Interviewer: What is the target, and where does the binder sit?

Designer: The target is YhbY, a bacterial RNA-binding protein involved in ribosome assembly. The binder, a nanobody, sits on a patch of helices and loops where hydrophobic side chains lie among glutamates. Every structure and binding outcome here is computed rather than measured.

Interviewer: The target sequence is: MSKAQRAHLRKLANPLKPTVMVGKQGLTEQLMAKIEQELTAHELIKVRLLEYKDQKDALAATMVAESGAALVGIIGHVITLYRPRPAEEG

The starting nanobody is: EVQLVESGGGLVQPGRSLTLSCAASGFIVGFYRMGWYRQAPGKQRELVAAIFGGKTNYADSVKGRFTISRDNAKNSIYLQMNSLRPEDTALYYCARISMLRRDTATVWGQGTQVTVSS

The two are predicted to dock like this:
Amino acid sequence: MSKAQRAHLRKLANPLKPTVMVGKQGLTEQLMAKIEQELTAHELIKVRLLEYKDQKDALAATMVAESGAALVGIIGHVITLYRPRPAEEG
Amino acid sequence: EVQLVESGGGLVQPGRSLTLSCAASGFIVGFYRMGWYRQAPGKQRELVAAIFGGKTNYADSVKGRFTISRDNAKNSIYLQMNSLRPEDTALYYCARISMLRRDTATVWGQGTQVTVSS
Repeated sequence: MSKAQRAHLRKLANPLKPTVMVGKQGLTEQLMAKIEQELTAHELIKVRLLEYKDQKDALAATMVAESGAALVGIIGHVITLYRPRPAEEG
Repeated sequence: EVQLVESGGGLVQPGRSLTLSCAASGFIVGFYRMGWYRQAPGKQRELVAAIFGGKTNYADSVKGRFTISRDNAKNSIYLQMNSLRPEDTALYYCARISMLRRDTATVWGQGTQVTVSS
């Protein structure tokens, strides 16, 4: 992802609200399934850390590795992910 | 560099126990689904046990005899194998397992041999 593309996505993400929350149980199958669902539905999403704030870089790396999303950035305790949907035919 | 290194395999008599260890580097084991696979000669590699979050699961053939565990401080997982049988003879692999799309490993160790024989 280019520097310009990341900057553009960050601007688009600015008004978005987090739709996924990481709580005491951390990364679970249910949480990862929710991230997958949100990326498929919206392409650009925010994940808020309610727990594990001191491990945000490692958690972001796991989310990227498992979902195939790109990391747009981490601001405070919010991780922004982007995964474009495959092009639809018709 | 992402790596998994197994240890603890060996030759044991039926009914005895072994503990396999797997040390991970380059990632945090607690944030991924981790597991043990095994491959007996002439057979396909099969999942034996997996752990993710607070949940574990096991192949039917090892339930009640094998226990998978994780030590986050040592960034390691373990397989406690009790009441070993000759059919447990296999090369055992530590693996990082995909959580979303496939029940297949994305990172493999080199394996550690377990041989159960009189």

How are residues numbered?

Designer: Sequentially along each chain, without an antibody numbering scheme.

Interviewer: The first round makes F31->Q in the binder's CDR1 loop and S98->R in CDR3. F31 rests against target L27, Q55, A58, L59 and T62, while S98 grazes target E66. What happens?

Designer: Predicted binding is far weaker, and no reliable pose emerges. Trading a well-packed ring for a polar amide is a plausible cause, but this round cannot separate the mutations. The starting design remains the baseline.

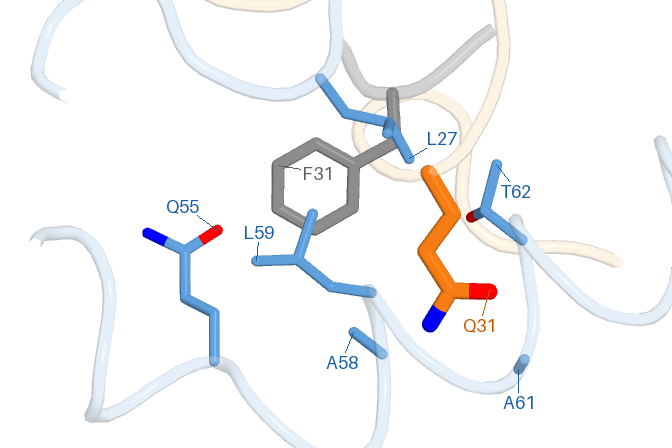
Binder F31->Q, with the old side chain gray, the new one orange, and target L27, Q55, A58, L59, A61 and T62 blue. These views use one predicted model apiece and draw its polar contacts as dashes; the description keeps to bonds found in a majority of the models.

Interviewer: Next come R33->Y in CDR1 and F52->Y in CDR2. R33 forms a salt bridge with target E29, and F52 lies against target L27, T28 and E29.

Designer: The pair ranks worse, and its placement is uncertain. Tyrosine cannot replace arginine's charge, and the added hydroxyl at 52 may be awkward to bury. Either could contribute.

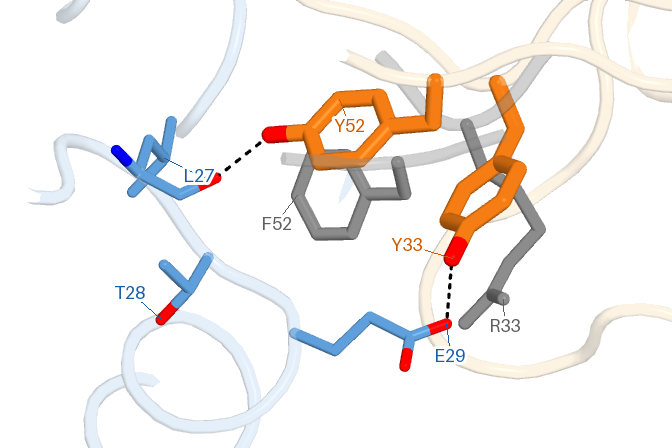
Binder R33->Y and F52->Y beside target L27, T28 and E29.

Interviewer: What about F31->V with K55->L? F31 covers the patch around target L59, and binder K55, in CDR2, only brushes target Q30.

Designer: They are expected to reduce affinity sharply, leaving no dependable pose. Valine is hydrophobic but probably too short to replace the ring, although the lysine mutation may also matter.

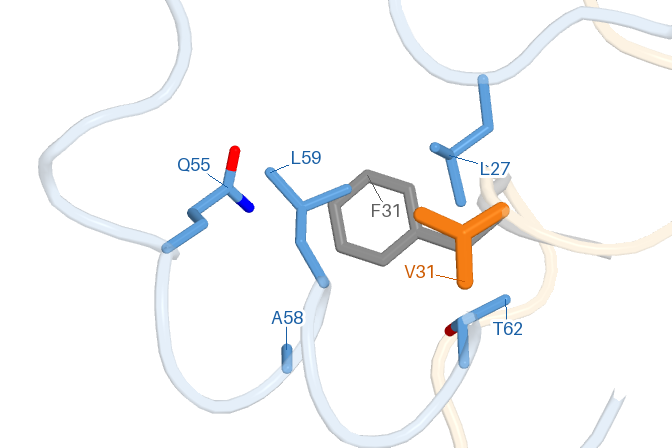
Binder F31->V, laid onto the earlier design's pose, with target L27, Q55, A58, L59 and T62.

Interviewer: And R33->T with R101->G? R33 pairs with target E29, whereas R101 in CDR3 has no consistent target contact.

Designer: That design underperforms badly in silico and cannot be placed reliably. Removing two positive charges could weaken attraction to this acidic site, and glycine might also loosen CDR3.

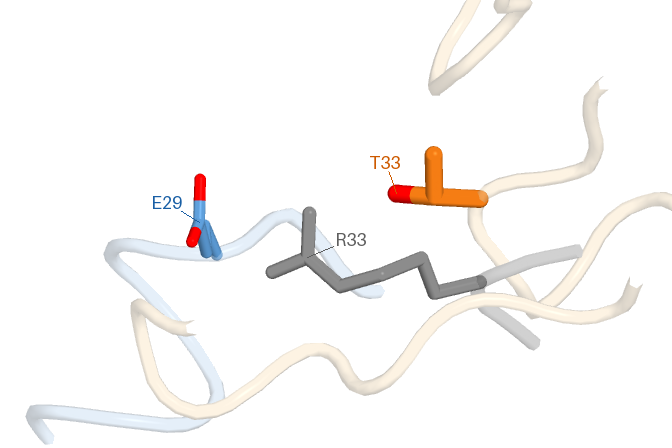
Binder R33->T near target E29.

Interviewer: Now F31->P and Y32->V, neighbors in CDR1. F31 sits on its patch around target L59, and Y32 leans on target T62 and E66.

Designer: This ranks worse, again without a trustworthy pose. Both rings are gone, and proline may distort the loop. The contacts don't explain why the drop is smaller than in the earlier F31 rounds.

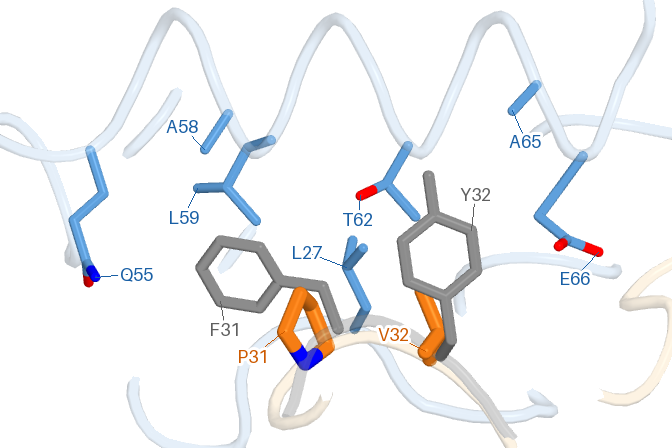
Binder F31->P and Y32->V, laid onto the earlier design's pose, with target L27, Q55, A58, L59, T62, A65 and E66.

Interviewer: Still from the starting design, G30->Q in CDR1 joins S98->R. G30 has no regular partner, and S98 just reaches target E66.

Designer: Together they are expected to enhance affinity, and they enter the baseline. R98 hydrogen-bonds to the backbone of target E66. Q30 grazes target Y52, which binder F31 now packs against. Binder L100 gains target A33 but leaves E66 and S67, and binder R33 loses its salt bridge. The longer side chains may help by reaching across the gap, though neither earns sole credit. Since R98 is tolerated here, F31->Q looks the likelier culprit in the first round.

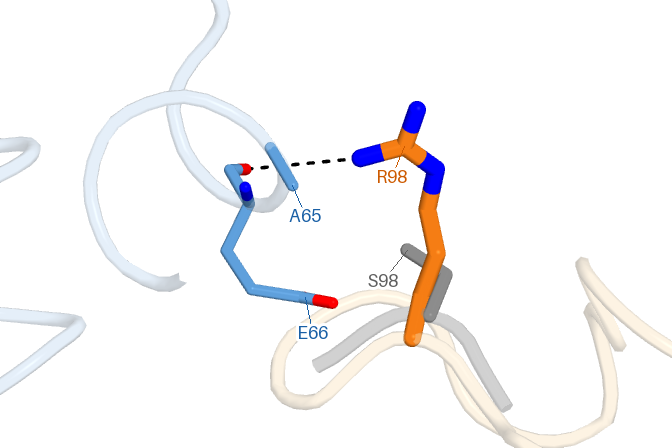
Binder S98->R beside target A65 and E66.

Interviewer: On that baseline, what do F52->R and L100->I do? F52 contacts target L27, T28 and E29, and L100 in CDR3 contacts target M32 and A33.

Designer: They are predicted to destabilize the complex greatly, and no clear pose remains. Arginine may be costly to bury even near a glutamate, or isoleucine's branching may fit the helix poorly. Neither is kept.

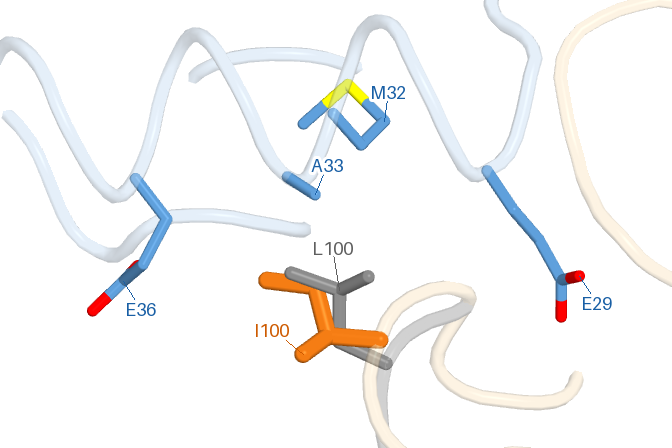
Binder L100->I with target E29, M32, A33 and E36.

Interviewer: How about I28->E alone? This CDR1 isoleucine rests on target A58.

Designer: Predicted binding is essentially unchanged, so the baseline keeps I28. E28 only skims A58, while binder R102 gains a salt bridge to target E29. Either the packing at 28 matters little, or the new bridge offsets its loss.

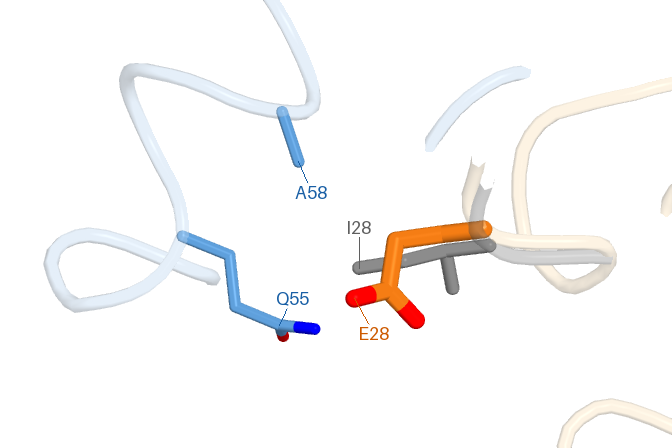
Binder I28->E near target Q55 and A58.

Interviewer: Then F31->L, also alone. The ring currently touches target Y52, Q55, A58, L59 and T62.

Designer: It ranks far worse, with no convincing pose. This isolates position 31. Even a sizable aliphatic side chain is no substitute, suggesting that the patch needs phenylalanine's broad, flat shape as well as its hydrophobicity.

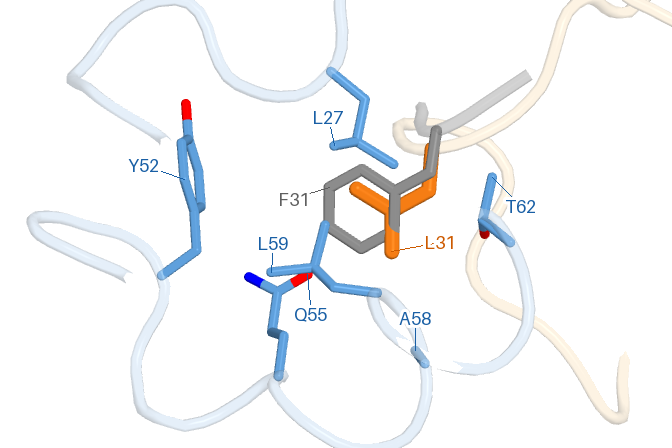
Binder F31->L among target L27, Y52, Q55, A58, L59 and T62.

Interviewer: What about M99->I in CDR3? Methionine packs against target M32 and E66, and its backbone hydrogen-bonds to E66.

Designer: Predicted binding is far stronger, and I99 joins the baseline. It keeps those contacts and adds packing against target E29. Elsewhere, binder Q30 hydrogen-bonds to target Q55, and binder R33 and R102 both form salt bridges with E29. Isoleucine branches close to the backbone and is less flexible than methionine, so it may settle the loop in a position that suits the wider interface.

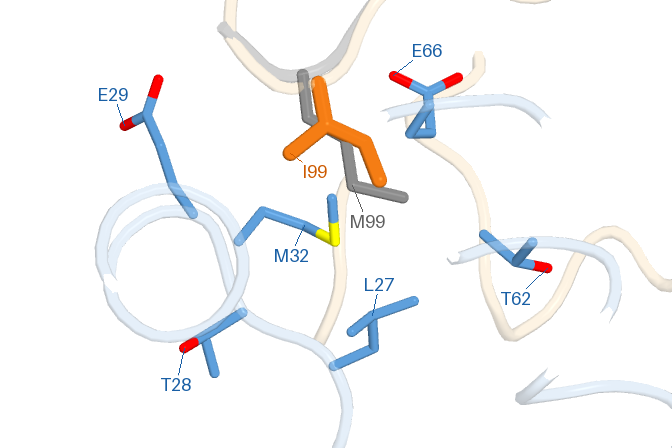
Binder M99->I with target L27, T28, E29, M32, T62 and E66.

Interviewer: Next are F52->L and T104->M. F52 still lies along target L27, T28 and E29, while T104 in CDR3 makes no lasting contact.

Designer: The pair outperforms the baseline in silico, and both are carried forward. L52 packs only against target T28, and M104 has no steady partner, so the contacts don't explain the gain. Position 52 can evidently do without a ring, but either mutation could be responsible.

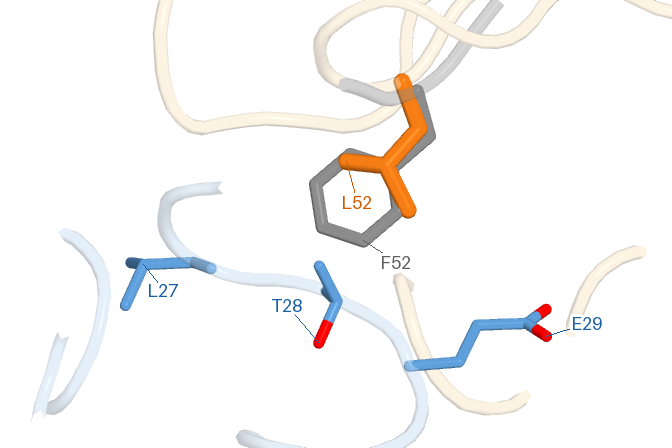
Binder F52->L beside target L27, T28 and E29.

Interviewer: How do R98->Y and L100->W fare? R98 now has a salt bridge to target E66 as well as the hydrogen bond to its backbone. L100 touches target E29, M32 and A33.

Designer: They are expected to reduce affinity and are dropped. Y98 hardly reaches E66, while W100 lies against target M32, A33 and E36. Tryptophan finds a surface to cover, so losing arginine's polar interactions may be the cost, though the extra bulk could contribute.

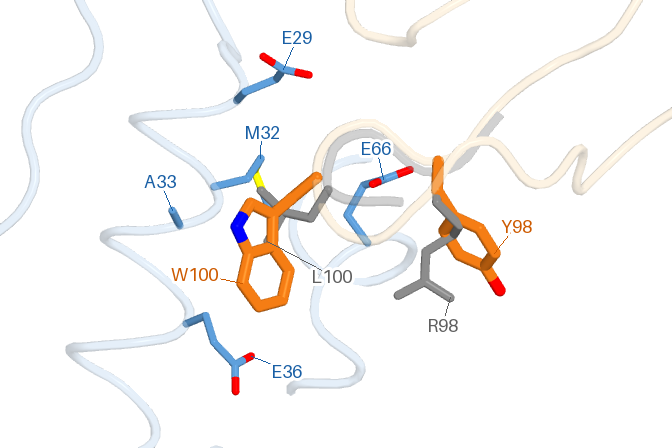
Binder R98->Y and L100->W with target E29, M32, A33, E36 and E66.

Interviewer: And I99->H? Isoleucine sits against target E29, M32 and E66, with its backbone bonded to E66.

Designer: Histidine is predicted to destabilize the complex, so I99 stays. H99 retains the M32 and E66 contacts and adds hydrogen bonds to target E66 and the backbone of target L27. Binder L52 gains packing against E29, but positions 33 and 99 lose it. The new bonds may not repay the cost of stripping water from a polar ring.

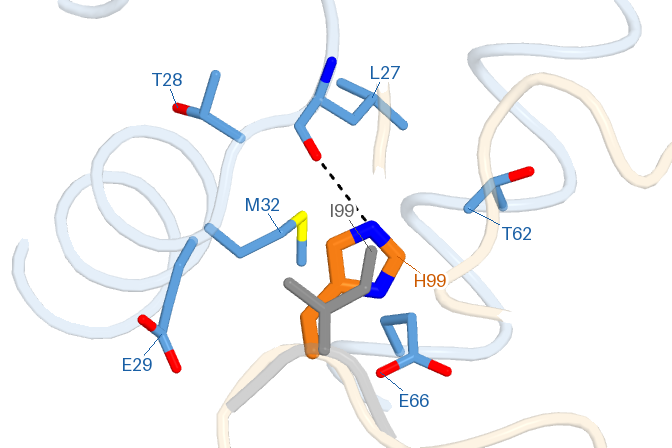
Binder I99->H among target L27, T28, E29, M32, T62 and E66.

Interviewer: Back in CDR1, take I28->Y with Y32->L. I28 contacts target A58, and Y32 spans target T62, A65 and E66.

Designer: That ranks far below the baseline. Y28 still meets A58, but L32 keeps only T62. Binder Q30 also loses its bond to target Q55, and F31 loses T62. The tyrosine at 32 may brace the whole loop, though a bulkier residue at 28 could also shift it.

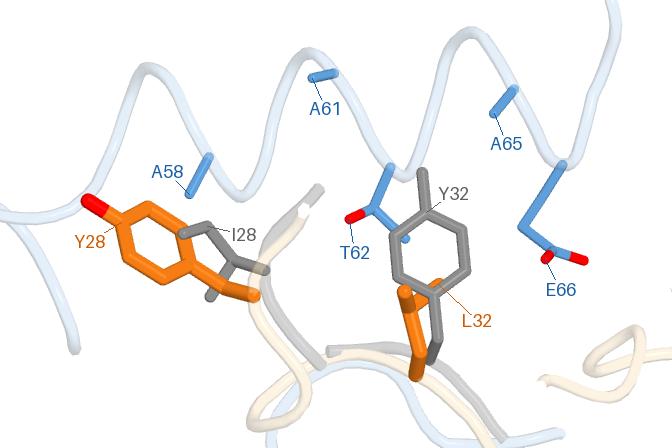
Binder I28->Y and Y32->L with target A58, A61, T62, A65 and E66.

Interviewer: What about R33->S with L100->I? R33 both packs and forms a salt bridge with target E29, and L100 meets target E29, M32 and A33.

Designer: Predicted binding is weaker. S33 has no consistent contact, and I100 retains only M32. Lost charge pairing and reduced packing are both plausible causes.

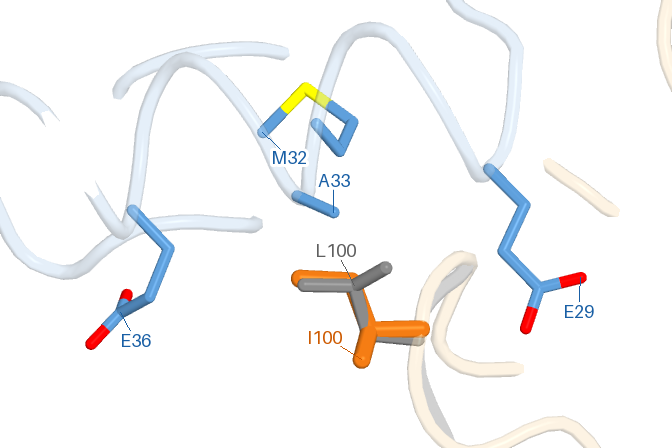
Binder L100->I beside target E29, M32, A33 and E36.

Interviewer: And F31->S with L100->V? F31 touches target L27, Y52, Q55, A58, L59 and T62, and L100 has the same partners as before.

Designer: The design underperforms by a wide margin in silico, with no settled pose. Both side chains shrink, probably leaving hydrophobic surface uncovered. Given the F31->L result, losing the ring could be enough.

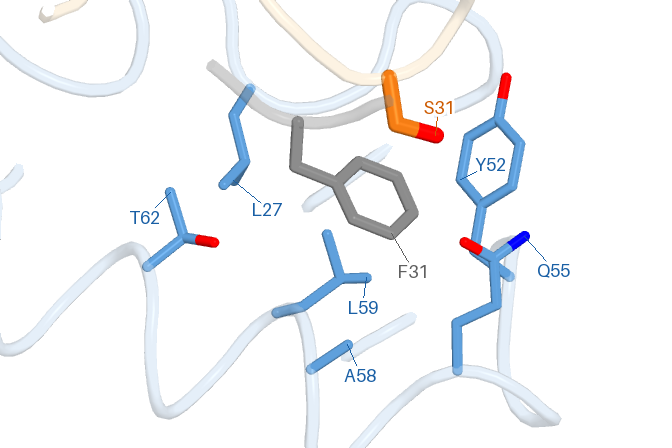
Binder F31->S with target L27, Y52, Q55, A58, L59 and T62.

Interviewer: Which design is best overall?

Designer: The one carrying G30->Q, F52->L, S98->R, M99->I and T104->M. Its predicted binding is far stronger than the starting design's, and its interface is modelled with confidence.

Its sequence is: EVQLVESGGGLVQPGRSLTLSCAASGFIVQFYRMGWYRQAPGKQRELVAAILGGKTNYADSVKGRFTISRDNAKNSIYLQMNSLRPEDTALYYCARIRILRRDMATVWGQGTQVTVSS

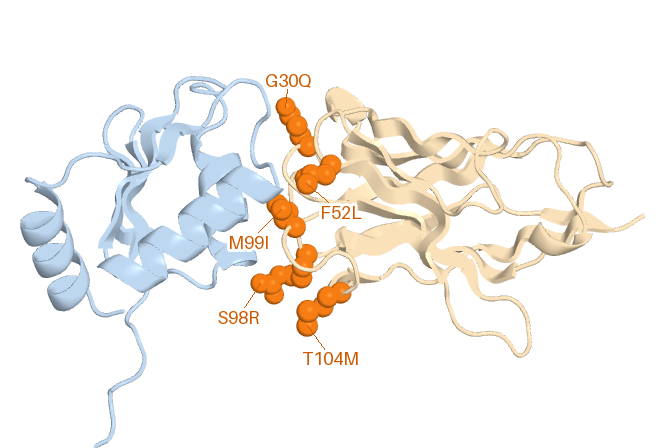
The whole final complex, with the target pale blue, the binder pale orange and side chains that differ from the start as orange spheres.

Interviewer: So what does this target want from a binder?

Designer: In CDR1, the predictions favor phenylalanine at 31 on the patch around target L59 and, less certainly, tyrosine at 32 across target T62, A65 and E66. In CDR3, they favor isoleucine at 99, the clearest single gain, and probably leucine at 100, both against target M32.

Around that core, they favor arginines facing glutamates: binder R33 and R102 at target E29, and binder R98 at target E66. Binder Q30 adds a hydrogen bond to target Q55. These polar roles are inferred from contacts and paired mutations. There is some latitude at binder 28, which accepts glutamate, and at 52, which accepts leucine.

The predictions argue against replacing F31, even with leucine, and against histidine at 99 despite its extra hydrogen bonds. More tentatively, they discourage shrinking Y32, reshaping L100, putting polar groups at binder 52, or removing the arginines at 33 and 98.